The starting design is a 119-residue nanobody against a HIT domain-containing protein from the Parcubacteria group.

Target sequence: MEENCVFCSSRAEGGRTIFETEHFLLIYDNFPVSKGHALIVSKRHVLSMFELNSWEWCNLSAMVLSAKAYLDKIFHPDGYNVGINCGEAAGQTVFHLHIHVIPRYKGDVTDPRGGIRNLKKSLVPYLVRES

Starting binder: QVQLVESGGGLVQPGGSLRLSCAASGSVDNIVIVGWYRQAPGEQRESVASMYLDRFPFYADSVKGRFTISRDNAKNTVALQMNSLKPEDTAVYYCHAGQLEGPEVRHYWGQGTQVTVSS

A model of the two together, with the target as the first chain:
């Protein structure tokens, strides 16, 4: 299981690795959906954020802020989607915790409204904007 | 192109303090990450403290509240203040720097300095 995990062998010395702490790595995604798409990867082999202890949770919040600061400096995005697929039902395909930090740029899609709300059911613009 | 030289290691009694220092030289522009790692005999090297652009210092669980990382950009030095030292802190301590090269980071390591905490 761990021998077949693409994230268990990740360390500071790879060209994709941006930043390393005791608990997490910041790396670029191999299949980016946007310029600067990065992952925060747990060093401990756990499936989801719900298996993190309280100290790891504090570290994760700081890692998200550090990722944003780094990506802002290099790519100057106009916004971000930050998210985690927890479990197969939510689309998780690699069973090792990784947080997507996805830089967004004005015009990168026709209508970005709704964002994460579109995952299961397409956003109905009338209900979102007027309610 | 970046050389890192550590100093300040040594032998200290439990409960004591040491201050490690790391001087960076060479092509030192765009060093955006600094840190300290340690390695005890027979163990993997582990991150002790690190930070990006003087923000959000990260510490290993075992040293939180006892160690403080700091950076003097004018002198291109990084320090690790180690207080309340314990025998389990005994290790070789390595300075680390990350230099921005385009969108990627090139990582550099010092040769290490020995810290021994012995009762």

Numbering is sequential along each chain, not by antibody convention. Every structure and binding verdict here comes from computation rather than experiment.

The binder's CDR2 lays Y52, F56 and F58 across the target's strand residue F19 and a helical face spanning A62 to Y70. CDR3 meets target I18, Y28, Y70 and I74, while the framework hydrogen-bonds to target E20, E22, H23 and W55. This design is the first incumbent, the best so far.

## Candidate 1

In CDR1, binder I33 rests against target F19. Would I to R at position 33 outcompete the incumbent?

No, it is predicted to lose. No reliable binding arrangement emerges, perhaps because a charged side chain suits this aromatic surface poorly.

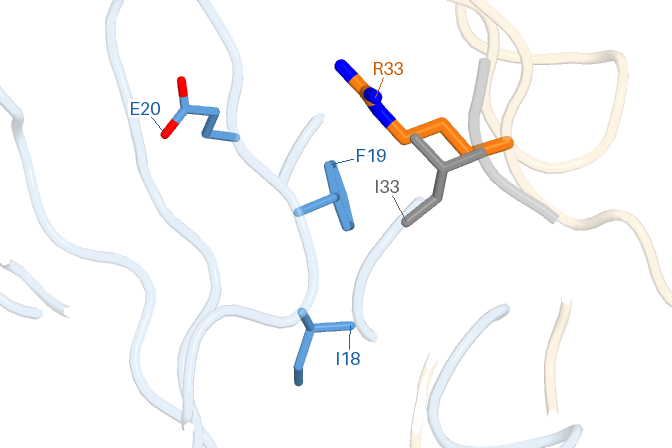
I to R at position 33, with the old side chain gray, the new one orange and target I18, F19 and E20 blue. Here and below, any dashes link polar atoms that lie close in one sampled model; only those that persist from model to model count as bonds in the text.

## Candidate 2

In CDR2, binder S50 touches target F19 and hydrogen-bonds to the backbone of target E20. With S to K at position 50, would binding get stronger?

No, predicted binding weakens instead. The binder cannot be placed with confidence; lysine may be too long for serine's space.

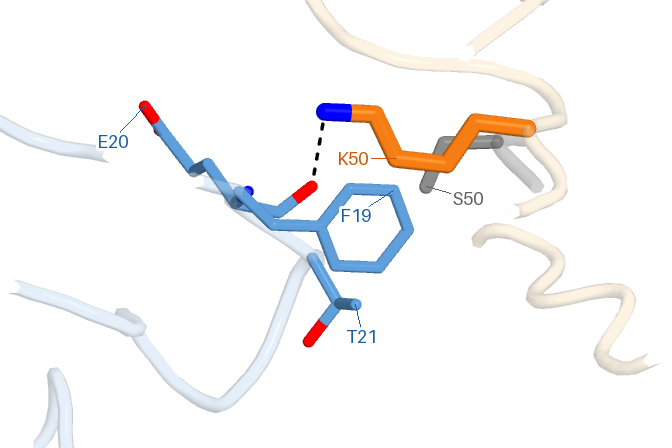
S to K at position 50, beside target F19, E20 and T21.

## Candidate 3

Near S50, binder F58 covers target F19, T21, A62 and M63, and binder Y59 grazes target E22. Does combining S to R at position 50, F to M at position 58 and Y to M at position 59 affect binding?

It seems to: modelled binding weakens. The complex is uncertain. Arginine may crowd position 50, but no single replacement can be blamed.

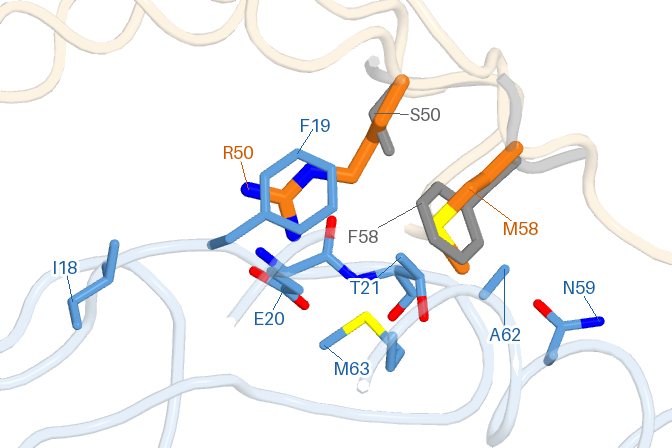
S to R at position 50 and F to M at position 58, overlaid on the incumbent's pose near target F19, E20 and M63.

## Candidate 4

Binder Y52 contacts target F19, A69 and Y70, binder R55 brushes A69, and CDR3's R106 has no lasting partner. Does a candidate with Y to F at position 52, R to K at position 55 and R to E at position 106 outperform the incumbent?

Yes, by a wide predicted margin, and all three replacements carry forward. Binder F52 contacts target F19, L26, S66 and Y70, and its neighbours L53 and F56 gain helix contacts. Binder K55 and E106 hold nothing steadily. Shedding the hydroxyl may seat the ring better, though this candidate alone cannot assign credit.

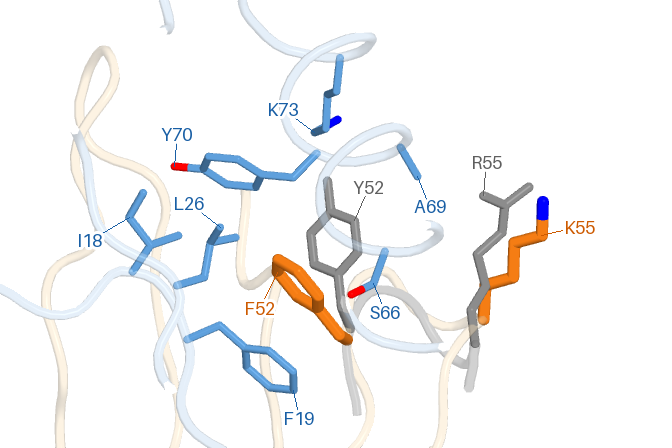
Y to F at position 52 and R to K at position 55, near target F19, L26, S66 and Y70.

## Candidate 5

Binder F58 now spans target F19, T21, N59, A62 and M63. Does I to F58's place, that is, F to I at position 58, make the design bind less or more avidly?

Far less avidly, the prediction says. Isoleucine keeps all those partners except N59, and other CDR2 contacts shift. A branched side chain probably cannot cover this surface as a flat ring does.

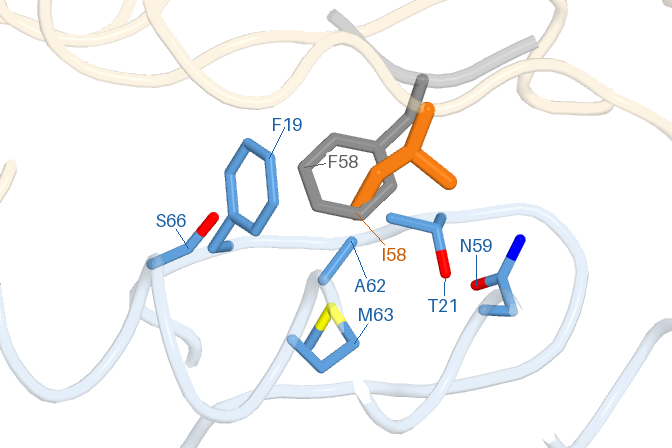
F to I at position 58, near target F19, N59 and M63.

## Candidate 6

Binder P57, in CDR2, makes no persistent target contact. Is P to I at position 57 affinity-enhancing, affinity-reducing or affinity-neutral?

Affinity-enhancing, as computed, so I57 joins the incumbent. It has no steady partner either, so contacts do not explain the gain. Removing proline might relax the backbone between binder F56 and F58.

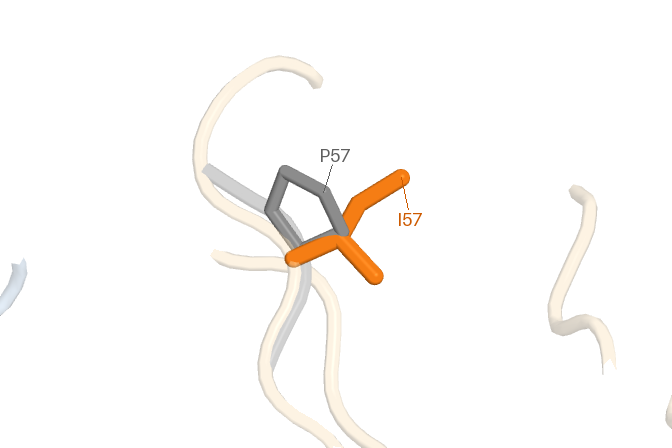
P to I at position 57, with no target residue close enough to draw.

## Candidate 7

Binder F58 still bridges target F19 and T21 to the helix. Would F to N at position 58 outcompete the incumbent?

No, it is expected to lose heavily. Asparagine touches only target T21, and is probably too small and polar for this largely hydrophobic patch.

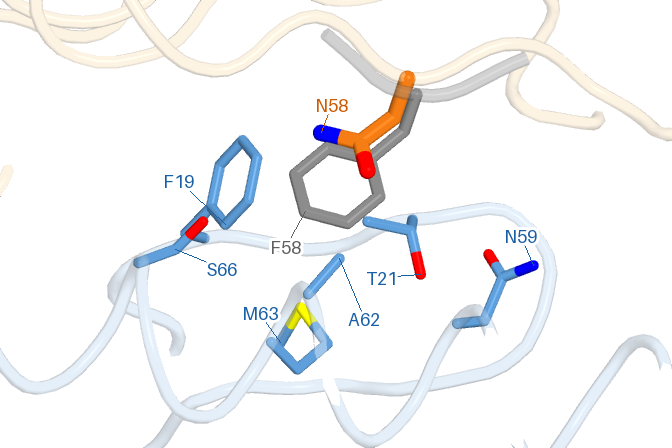
F to N at position 58, near target F19, T21, A62 and M63.

## Candidate 8

Binder F52 nestles among target F19, L26, S66 and Y70. With F to Y at position 52, would binding get stronger?

No, predicted binding weakens sharply. Tyrosine keeps only target F19, and binder Y37 loses its hydrogen bond to target E20. This reversal isolates the hydroxyl, which seems costly to accommodate, and supports a role for F52 in candidate 4's gain.

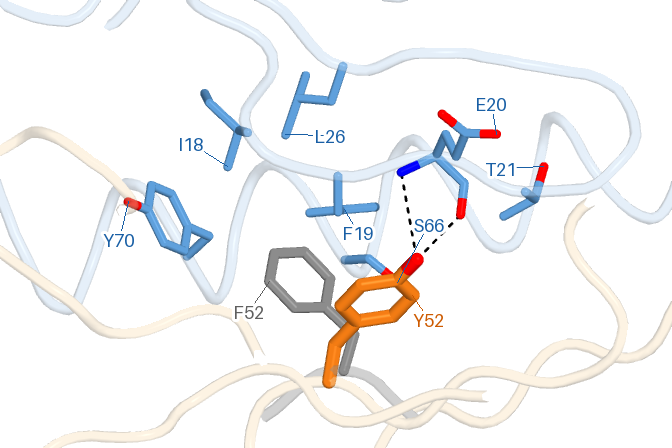
F to Y at position 52, near target F19, E20, L26 and Y70.

## Candidate 9

Binder I33 touches target F19, binder F56 lies along target L65, S66 and A69, and CDR3's V105 meets target I18 and Y70. Do I to Y at position 33, F to M at position 56 and V to E at position 105 together affect binding?

They seem to: computed binding weakens greatly, with no dependable pose. Disturbing three hydrophobic contact points probably costs too much, but their shares are unknown.

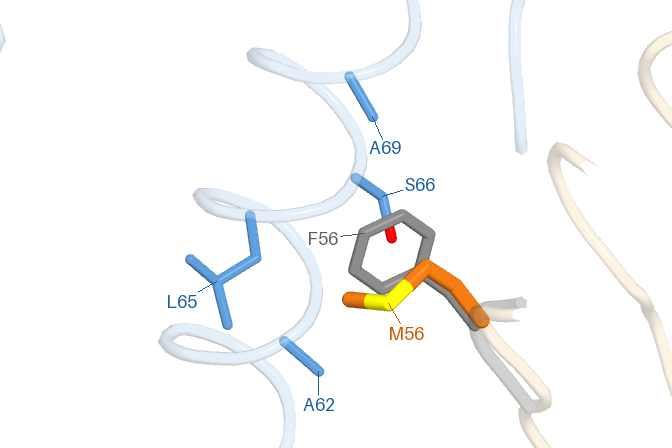
F to M at position 56, near target L65, S66 and A69.

## Candidate 10

Binder F52 occupies the pocket lined by target F19, L26, S66 and Y70. Does the candidate with F to M at position 52 outperform the incumbent?

No, they are predicted to perform alike, and F52 stays. Methionine retains every partner but L26, suggesting that nonpolar bulk can substitute for a ring here.

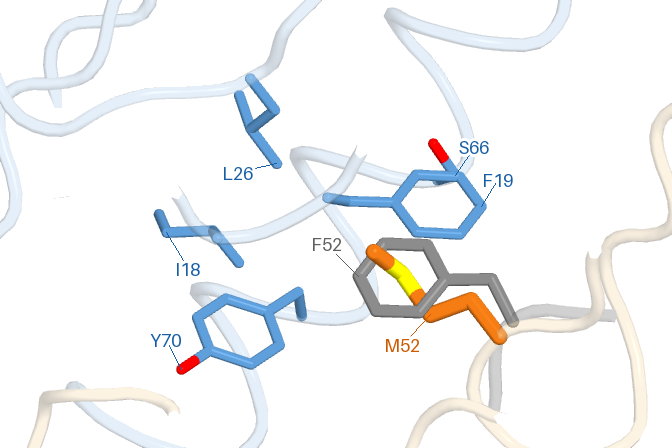
F to M at position 52, among target F19, L26, S66 and Y70.

## Candidate 11

In that same pocket, does F to L at position 52 make the design bind less or more avidly?

About equally avidly, as modelled, so the incumbent stands. Leucine also contacts target F19, S66 and Y70. Reaching target L26 appears dispensable.

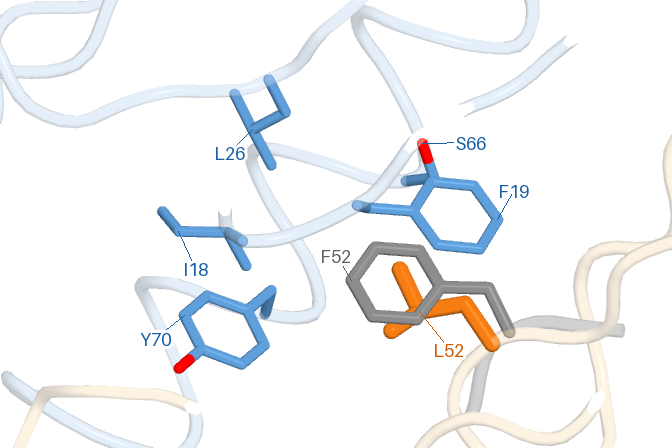
F to L at position 52, among target F19, L26, S66 and Y70.

## Candidate 12

Binder F56 leans on the target helix at L65, S66 and A69. Is F to L at position 56 affinity-enhancing, affinity-reducing or affinity-neutral?

Strongly affinity-reducing, by prediction. Leucine keeps only target S66, and binder F52 loses target L26. Spanning this stretch of helix likely takes a broader side chain.

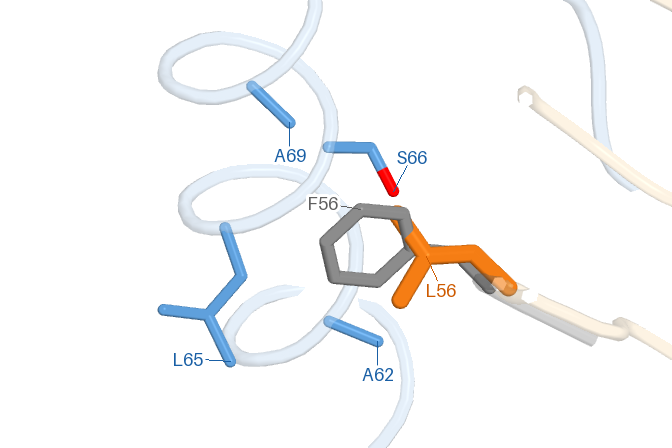
F to L at position 56, beside target L65, S66 and A69.

## Candidate 13

Binder F52 fills its pocket, while binder I57 and E106 lack steady partners. Would F to Y at position 52, I to P at position 57 and E to R at position 106 together outcompete the incumbent?

No, they are predicted to lose by far. Tyrosine touches only target A69 and Y70, and binder L53 and F56 shed helix contacts. Candidates 6 and 8 implicate positions 57 and 52; the effect of position 106 remains unresolved.

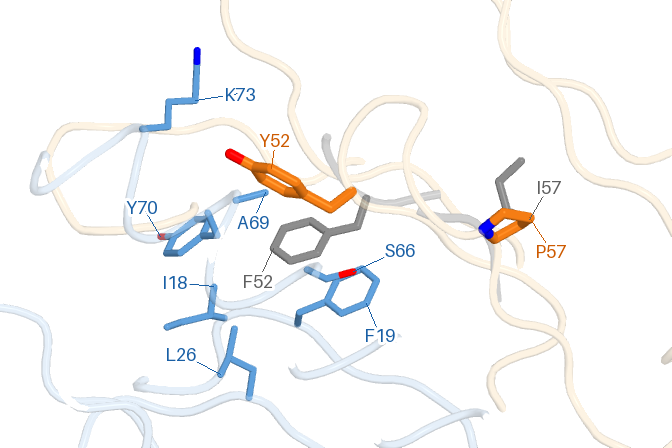
F to Y at position 52 and I to P at position 57, with target F19, A69 and Y70.

## Candidate 14

Binder F52 presses against target F19, L26, S66 and Y70. With F to S at position 52, would binding get stronger?

No, it is expected to weaken greatly. No trustworthy complex emerges; small, polar serine probably leaves the pocket unfilled.

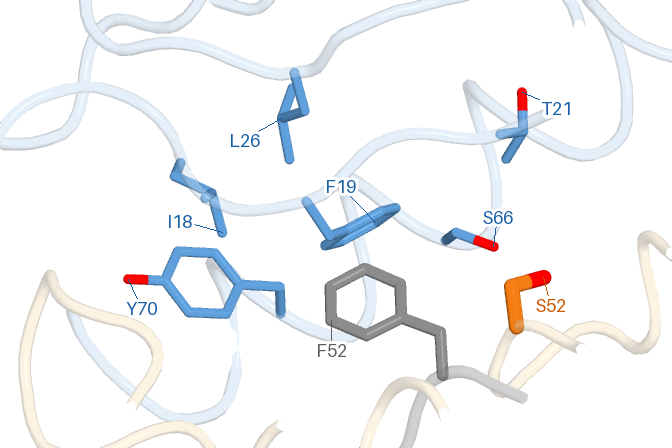
F to S at position 52, near target F19, L26, S66 and Y70.

## Candidate 15

Beyond the pocket holding binder F52, CDR3's P103 forms backbone hydrogen bonds to target Y28 and Y70 and touches target F75. Binder V105 meets target I18 and Y70. Do F to R at position 52, P to K at position 103 and V to Q at position 105 together affect binding?

They seem to: predicted binding falls steeply, and the binder's placement is uncertain. Each puts a charged or polar group against hydrophobic surface, so any could contribute.

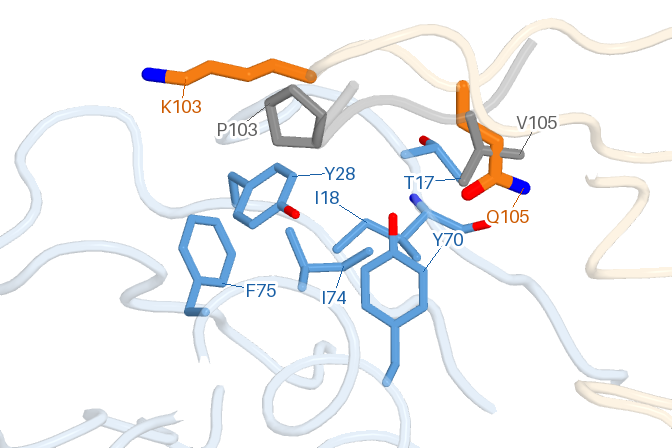
P to K at position 103 and V to Q at position 105, overlaid on the incumbent's pose near target I18, Y28 and Y70.

## Candidate 16

Binder Y59, in CDR2, only skims target E22. Does the candidate with Y to V at position 59 outperform the incumbent?

No, their modelled binding is similar, and Y59 stays. Valine has no lasting target contact, suggesting that the ring contributes little.

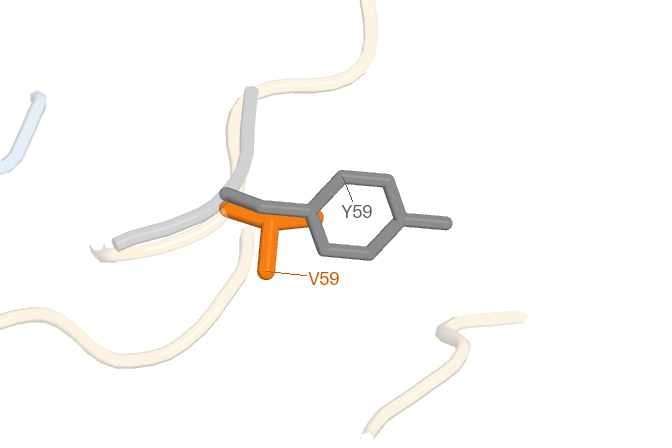
Y to V at position 59, with no target residue close enough to draw.

## Candidate 17

Binder F52 remains against target F19, L26, S66 and Y70. Does F to D at position 52 make the design bind less or more avidly?

Far less avidly, as computed, and without a reliable pose. Burying a short, charged side chain here would likely sacrifice both packing and hydration.

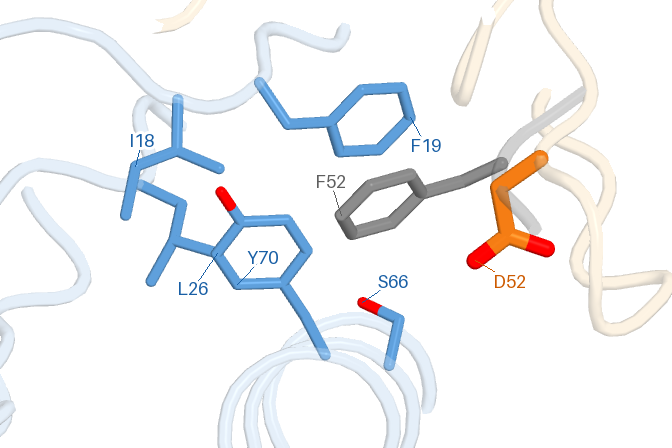
F to D at position 52, overlaid on the incumbent's pose near target F19, L26, S66 and Y70.

## What the predictions favor

The best design is candidate 6, predicted to bind far better than the start. It carries Y to F at position 52, R to K at position 55, P to I at position 57 and R to E at position 106.

Final binder: QVQLVESGGGLVQPGGSLRLSCAASGSVDNIVIVGWYRQAPGEQRESVASMFLDKFIFYADSVKGRFTISRDNAKNTVALQMNSLKPEDTAVYYCHAGQLEGPEVEHYWGQGTQVTVSS

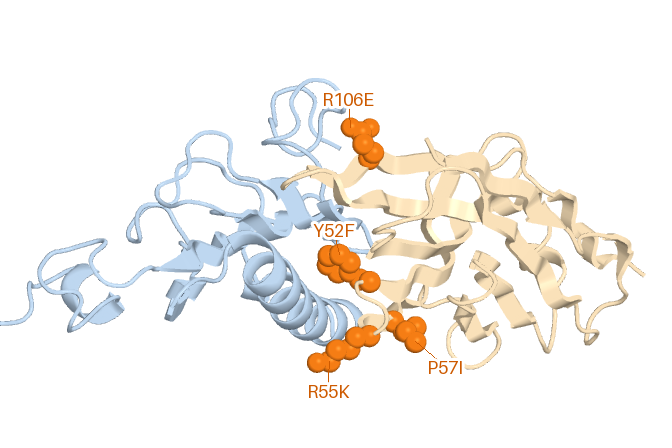
The final complex, with the target pale blue, the binder pale orange and side chains that differ from the start as orange spheres.

The predictions favor a hydrophobic CDR2 covering target F19 and the adjacent helix. Binder position 52 wants nonpolar bulk, with F, M and L performing alike. Positions 56 and 58 prefer phenylalanine to the smaller residues tried. Position 57 prefers isoleucine to proline, position 59 tolerates valine, and K55 and E106 have no demonstrated benefit of their own.

Around this core, the modelled interface uses binder I33, L100, P103 and V105 for nonpolar packing, and Y37, D61 and H107 for hydrogen bonds, though of these only I33 is tested alone. The predictions argue against long, positive side chains at binder positions 33 and 50, against shrinking the rings at 56 and 58, and against a hydroxyl or a charge at 52.